The target was a DUF4440 domain-containing protein from Acidobacteriaceae: MNTAETLRELEEQLLDSSIRKNAEAISSLLAEDFQEFGSSGRVFSKPEIIATLQTESPARLSLGHFHAQLLANNIALITYRSRREEPGMPAIETLRNSIWVVRDGHWRLLFHQGTRALESPANDTQLRNEP

The starting design was a 66-residue minibinder: MSREDFEKIIDFFEERMTVDQILEFVDNINDEEMKAVREELKKEGLDLSDEELKAALRNVKYYFER

Folding the sequences together gives this model.
Amino acid sequence: MNTAETLRELEEQLLDSSIRKNAEAISSLLAEDFQEFGSSGRVFSKPEIIATLQTESPARLSLGHFHAQLLANNIALITYRSRREEPGMPAIETLRNSIWVVRDGHWRLLFHQGTRALESPANDTQLRNEP
Amino acid sequence: MSREDFEKIIDFFEERMTVDQILEFVDNINDEEMKAVREELKKEGLDLSDEELKAALRNVKYYFER
């Protein structure tokens, strides 16, 4: 499996509801110095993200428009469009980026940021079909 | 609910509060505040059940927070 496929699978694990509720699974995917900038302007540390996910309401999360760029052998920039779906509610889409780094022979998420997508989410099904 | 209805709920909160205030309000909302929000949204044409309002608030939090 190439590096982009590996990183896509790791990003998809972070969107999986069972993994998001599993503090040990999340902790293994995040670097110890992980940081997230939320769309709100809030800054989240690794312990804060793990805690936030424990109280998160269930929803289906998926991604599209996945792109991976190796900045170095051990550093990757990821971008994608996430989609949150809950029955009876319209979907919410967010533009996201991640920096992954290799630590102790394993890819770890170092940085994550979400930015609200524009209100006109045309062609949403195309997002789910892109590599 | 429709995307148009959800957007009205988003506008309702943005017209009244900053993002930080919205997130704090939704995180700490009690039964009296739920009732007040429900009644205010009803005046704007959105007659929501308790379950519908709870779902909308979960999605408001997600929309603004991360």

The site comprised two target loops, S39–S40 and E86–A91, and strand residues including R42, R84, I92, R96 and R116. The binder engaged it mainly through helix 4 and its C-terminus, supported by helices 1 and 2. All structures and binding effects here were computed, and experiments might show something different. Each mutant was built on and compared with the baseline, the best design up to that point.

A55I+R58K changed helix 4, where A55 lay against target M89, and R58 touched target S57 and formed a salt bridge with target E86. The pair was predicted to be severely damaging. The mutant could not be placed reliably on the target, so there were no contacts to distinguish crowding by the branched isoleucine from loss of the arginine.

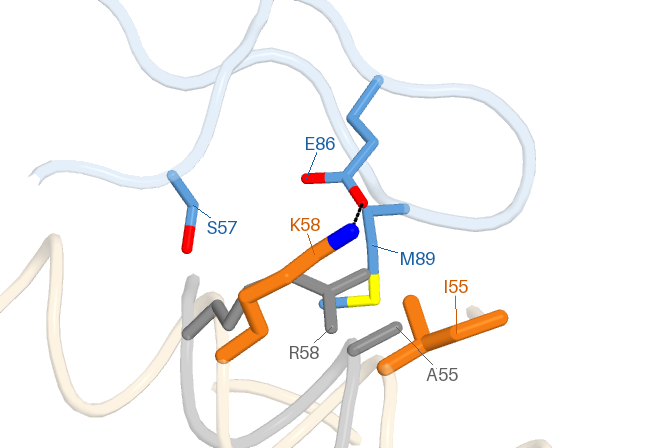
A55I+R58K near target S57, E86 and M89, with old side chains gray, new ones orange and target residues blue. Throughout, dashed lines are the polar contacts of just the one model drawn; a bond that most other predictions lack is treated as absent in the text.

In helix 1, R3I+E7R replaced an arginine that met target P90 and the backbone of target A91, and a glutamate that grazed target E119. This mutant was inferior by the score. Both new residues reached target L118, but the A91 hydrogen bond disappeared, as did the salt bridge from binder D20 to target R42. The added packing apparently did not repay those losses.

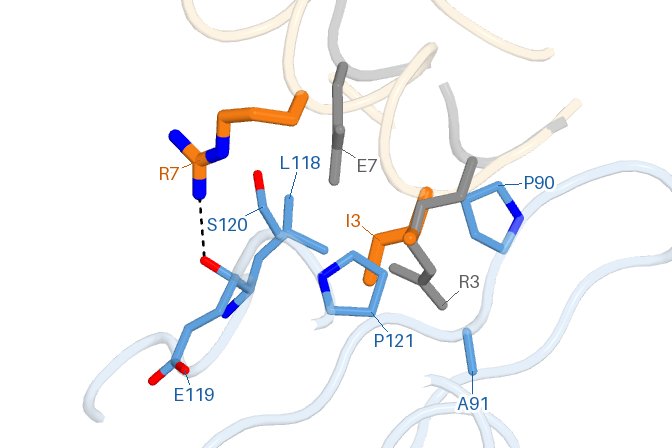
R3I+E7R beside target P90, A91, L118 and E119.

L23Q+F64Q put glutamines at L23 in helix 2, which rested on target R42, and F64 in helix 4, whose backbone bonded to target S40. It was predicted to be very harmful. Q64 kept a bond to S40, but Q23 made no lasting contact, and binder E65 lost its backbone pairing with S40. Removing two hydrophobic side chains may also have loosened the binder's fold.

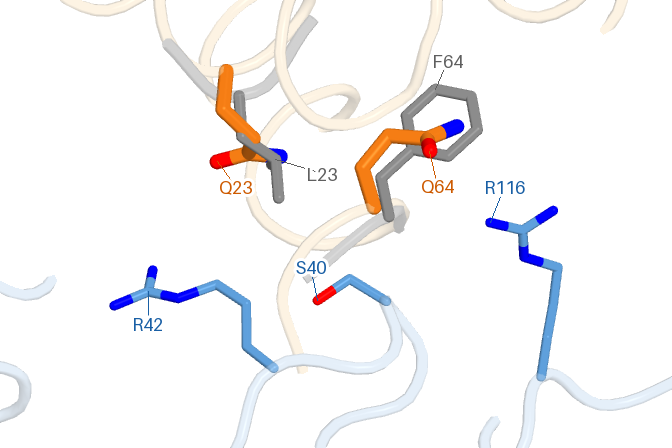
L23Q+F64Q with target S40, R42 and R116.

In V19P+R66E, the helix 2 valine had touched target S40. The terminal arginine had paired with target E36, lain against target F44 and bonded through its backbone to target S39 and R96. The result was inferior by the score. E66 gained a salt bridge to R96 but faced the like charge of E36, while binder E65 lost its bonds to target S40 and R42. Proline kept the valine's contact, so the rearranged C-terminus seemed the likelier cause.

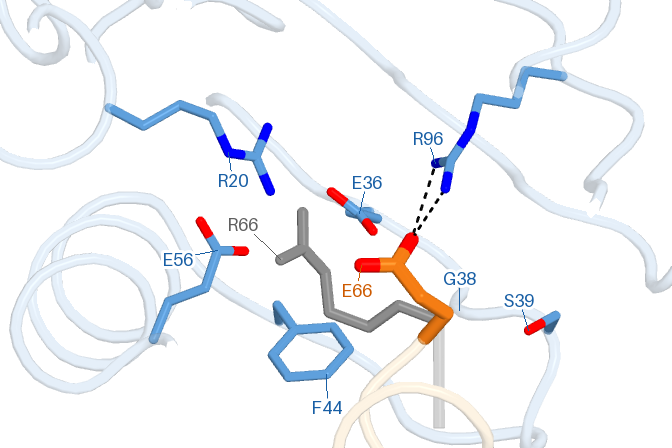
R66E among target R20, E36, S39, F44 and R96.

A55Y+Y63D enlarged the alanine facing target M89 and replaced a helix 4 tyrosine lying on target I92 and R116. It was predicted to be highly damaging, and no dependable complex emerged. A charge beside the hydrophobic I92 was plausibly costly, though the bulk at binder position 55 could have contributed.

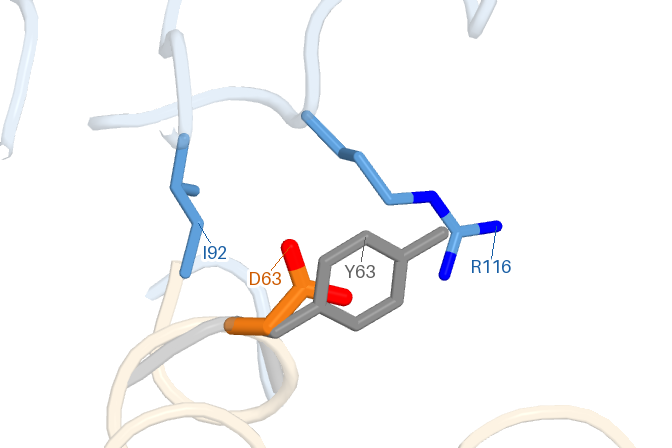
Y63D, overlaid on the baseline pose, with target I92 and R116.

A55Q+E65W changed the same alanine along with E65, which bonded to target S40 and R42 from the end of helix 4. The pair was predicted to be tolerated, with no real gain, and was not kept. Q55 hydrogen-bonded to target E86 and the backbone of target P87, and W65 spread over target R42, F44 and T52. Packing lost at binder F6, V19 and L23 may have cancelled these additions.

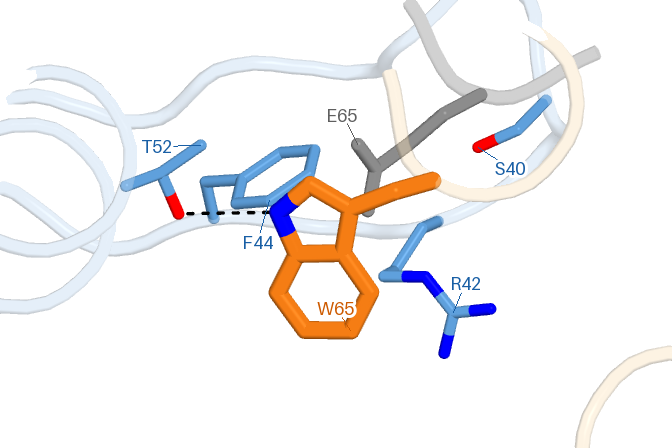
E65W with target S40, R42, F44 and T52.

N59Q+R66D lengthened a helix 4 asparagine bonded to target R84 and E86, and replaced the terminal arginine, which paired with target E36 but sat near positive target R20. This was predicted to be advantageous and became the baseline. Q59 kept the R84 bond and reached the backbone of target P90. D66, although close to E36, formed a salt bridge with target R96 and hydrogen bonds with target S39 and S40. Better anchoring on both loops was the likely reason, but neither mutation was tested alone.

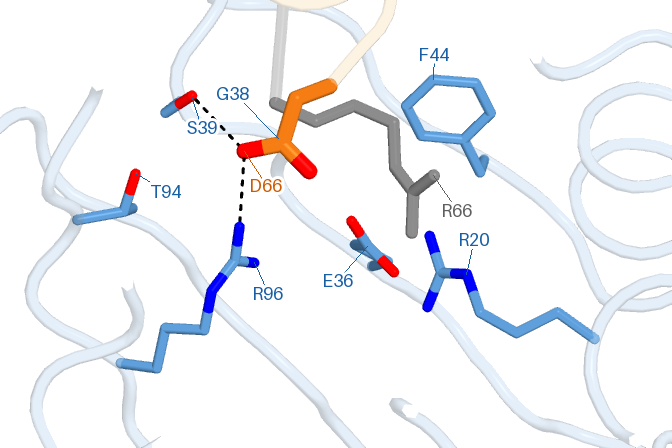
R66D among target R20, E36, S39, F44 and R96.

L23V+F64P shortened a leucine that now only brushed target R42 and replaced the phenylalanine whose backbone bonded to target S40. By the score it was far inferior, and its placement was uncertain. Proline lacks an amide hydrogen and restricts the backbone, so it may have distorted the end of helix 4.

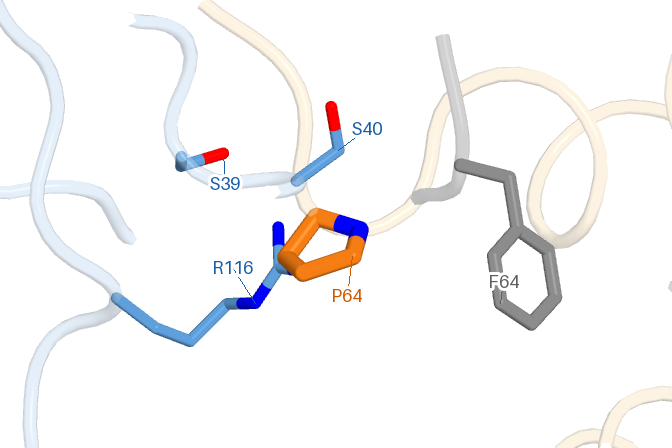
F64P, overlaid on the baseline pose, with target S39, S40 and R116.

F6Y+D66S added a hydroxyl to the helix 1 ring lying on target P90 and I92, and removed the carboxylate paired with target R96. The combination was predicted to be very harmful. Y6 kept the same partners and S66 held the backbone bonds, but the salt bridge and the side-chain bond to target S39 were gone. That pointed toward the aspartate, although helix 4 also lost packing on target E86 and M89.

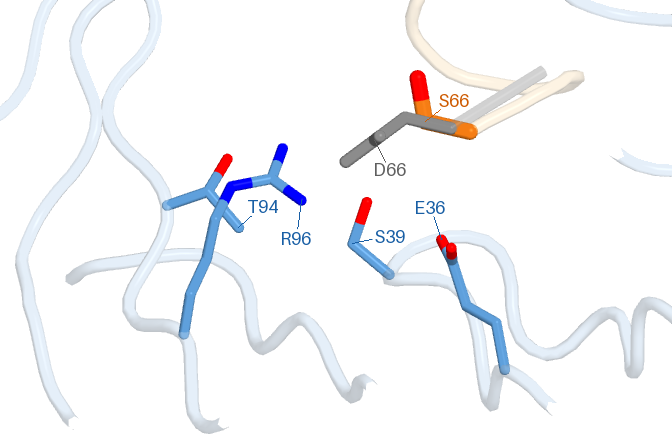
D66S with target E36, S39, T94 and R96.

In E52D+Y63L, the helix 4 glutamate had scarcely reached target M89, while the tyrosine had covered target I92 and R116. These mutations were predicted to be harmless but no improvement, so the baseline stood. D52 remained peripheral and L63 lay against both of the tyrosine's partners, suggesting that hydrophobic bulk mattered more there than an aromatic ring.

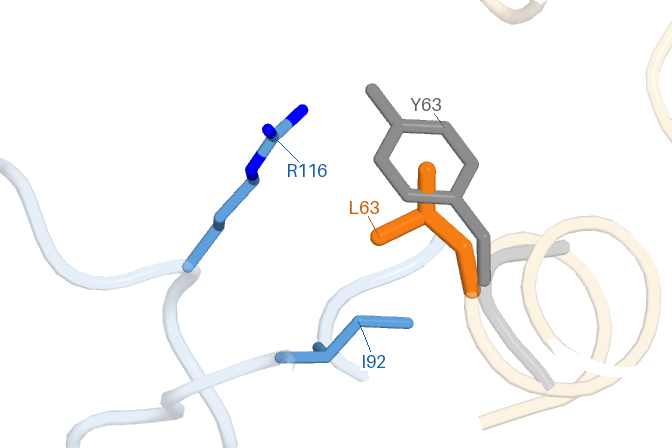
Y63L beside target I92 and R116.

Q59E+D66E charged the glutamine bonded to target R84 and P90, and lengthened the aspartate paired with target R96. The prediction was that this would be severely damaging. E59 formed a salt bridge with R84, but lost the P90 bond and sat beside target E86. E66 kept its salt bridge but lay near target E36 and E56. Repulsion among the acids probably outweighed the new pairing.

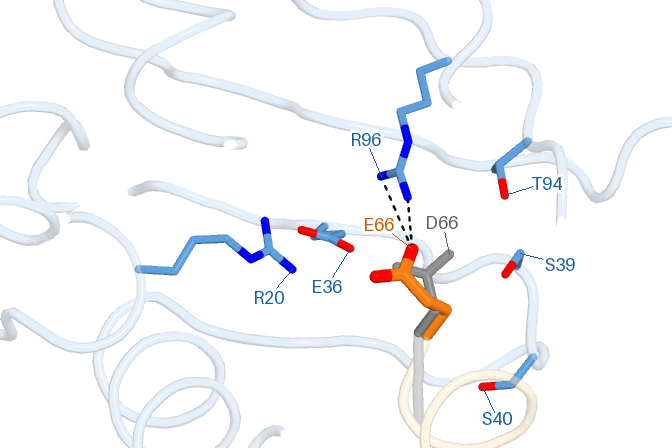
D66E among target E36, S39, S40 and R96.

A55K+D66E combined that same lengthening with lysine in place of the alanine against target E86 and M89. This mutant was far inferior by the score. K55 touched M89 without pairing with E86, and E66 lost the side-chain bond to target S39 and the backbone pairing with target S40. Glutamate may have been too long to serve both that loop and target R96, though the lysine could have shared the blame.

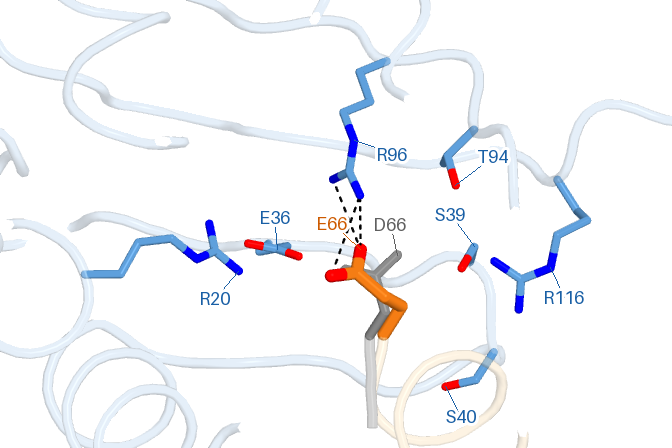
D66E with target S39, S40, R96 and R116.

Y63A+F64L trimmed the tyrosine on target I92 and R116 and the phenylalanine whose backbone held target S40. It was predicted to be strongly harmful. Both replacements made only glancing contact, and binder D66 lost hydrogen bonds to target S39 and S40. The large side chains had probably helped seat the C-terminus.

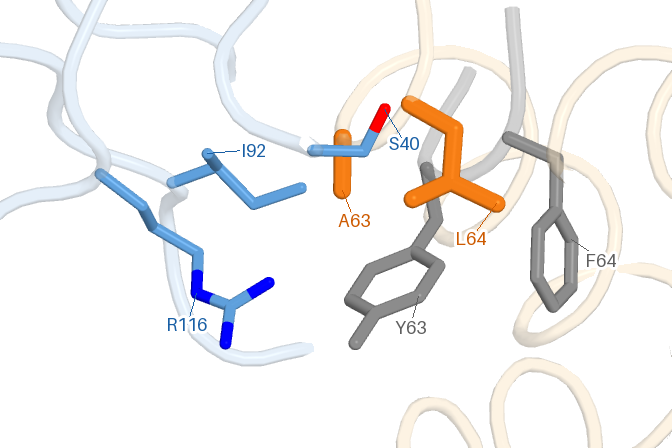
Y63A+F64L with target S40, I92 and R116.

R3Q+E65N neutralized the arginine at target P90 and A91, and a glutamate that now touched target R42 and T52 while lying near acidic target E56. Superior by the score, this mutant became the baseline. Q3 stayed on P90 without the A91 bond, and N65 hydrogen-bonded to R42. Relief of repulsion from E56 was a plausible explanation, though the two effects could not be separated.

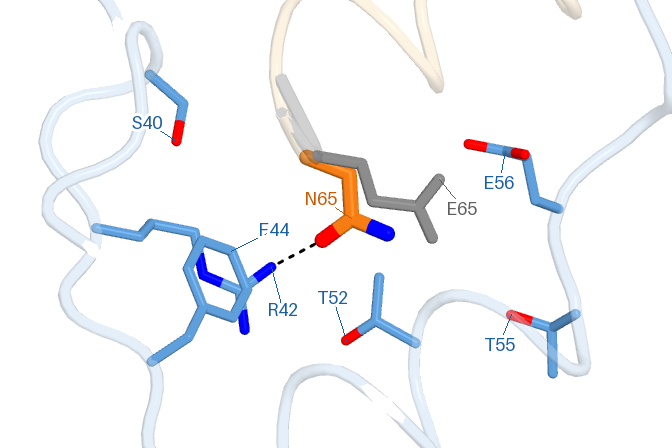
E65N among target S40, R42, T52 and E56.

V26I+A55Y altered a helix 2 valine with no persistent target contact and the alanine against target E86 and M89. It was predicted to be damaging. Yet Y55 bonded to E86 and the backbone of target P87, and helix 2 regained contacts with target R42, so the contacts did not explain the result.

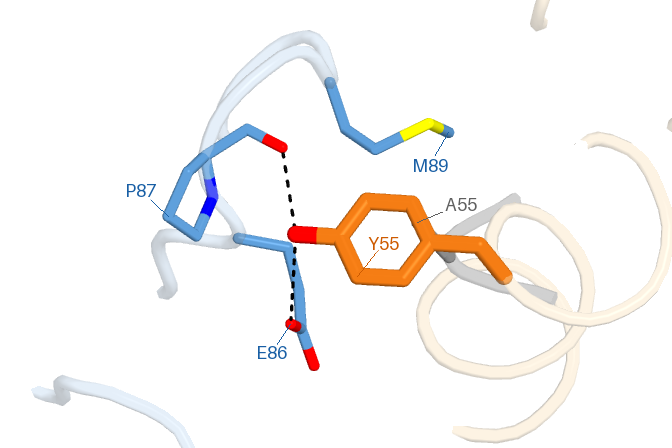
A55Y beside target E86, P87 and M89.

E7D+L23R changed a helix 1 glutamate with no regular target partner and the leucine that skimmed target R42. The pair was predicted to be helpful and was kept. D7 stayed out of the interface, while R23 lay against R42 despite their like charges and hydrogen-bonded to the side chain and backbone of target S40. Arginine's reach probably gave helix 2 its own hold on that loop, although a contribution from D7 was not excluded.

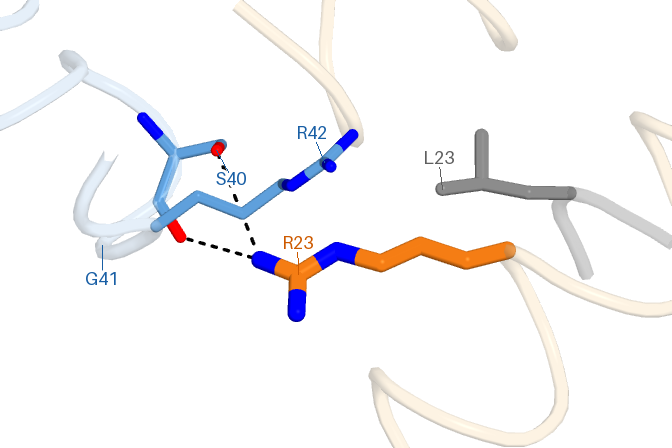
L23R with target S40, G41 and R42.

The best design carried R3Q+E7D+L23R+N59Q+E65N+R66D. It was far superior to the start by the score, with a confidently predicted interface.

Its sequence was: MSQEDFDKIIDFFEERMTVDQIREFVDNINDEEMKAVREELKKEGLDLSDEELKAALRQVKYYFND

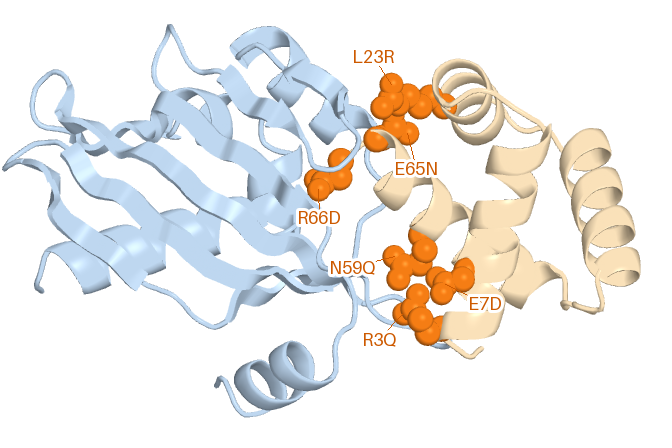
The final complex, with the target pale blue, the binder pale orange and the mutated side chains as orange spheres.

The predictions favored a binder that held both target loops, with helix 4 carrying most of the interface. At the S39–S40 loop, that meant a short acid at binder position 66 to reach target S39 and R96, a neutral amide at 65 for target R42, and a long hydrogen-bond donor at 23 for target S40. At the other loop, the favored binder set was glutamine at 59 for target R84 and P90, arginine at 58 for target E86, and alanine at 55 against target M89, with binder M1, Q3 and F6 adding packing. Between the loops, binder Y62, never varied, bonded to target R96, while position 63 suited a sizeable hydrophobic residue, tyrosine or leucine.

Because mutations always came in pairs, the warnings were less certain for any single position. The predictions disfavored binders with glutamate or serine at 66, an acid at 59, alanine or aspartate at 63, or any tested replacement of F64. At 55 they disfavored isoleucine, lysine and tyrosine, and glutamine was the only larger residue tried that appeared in a tolerated mutant.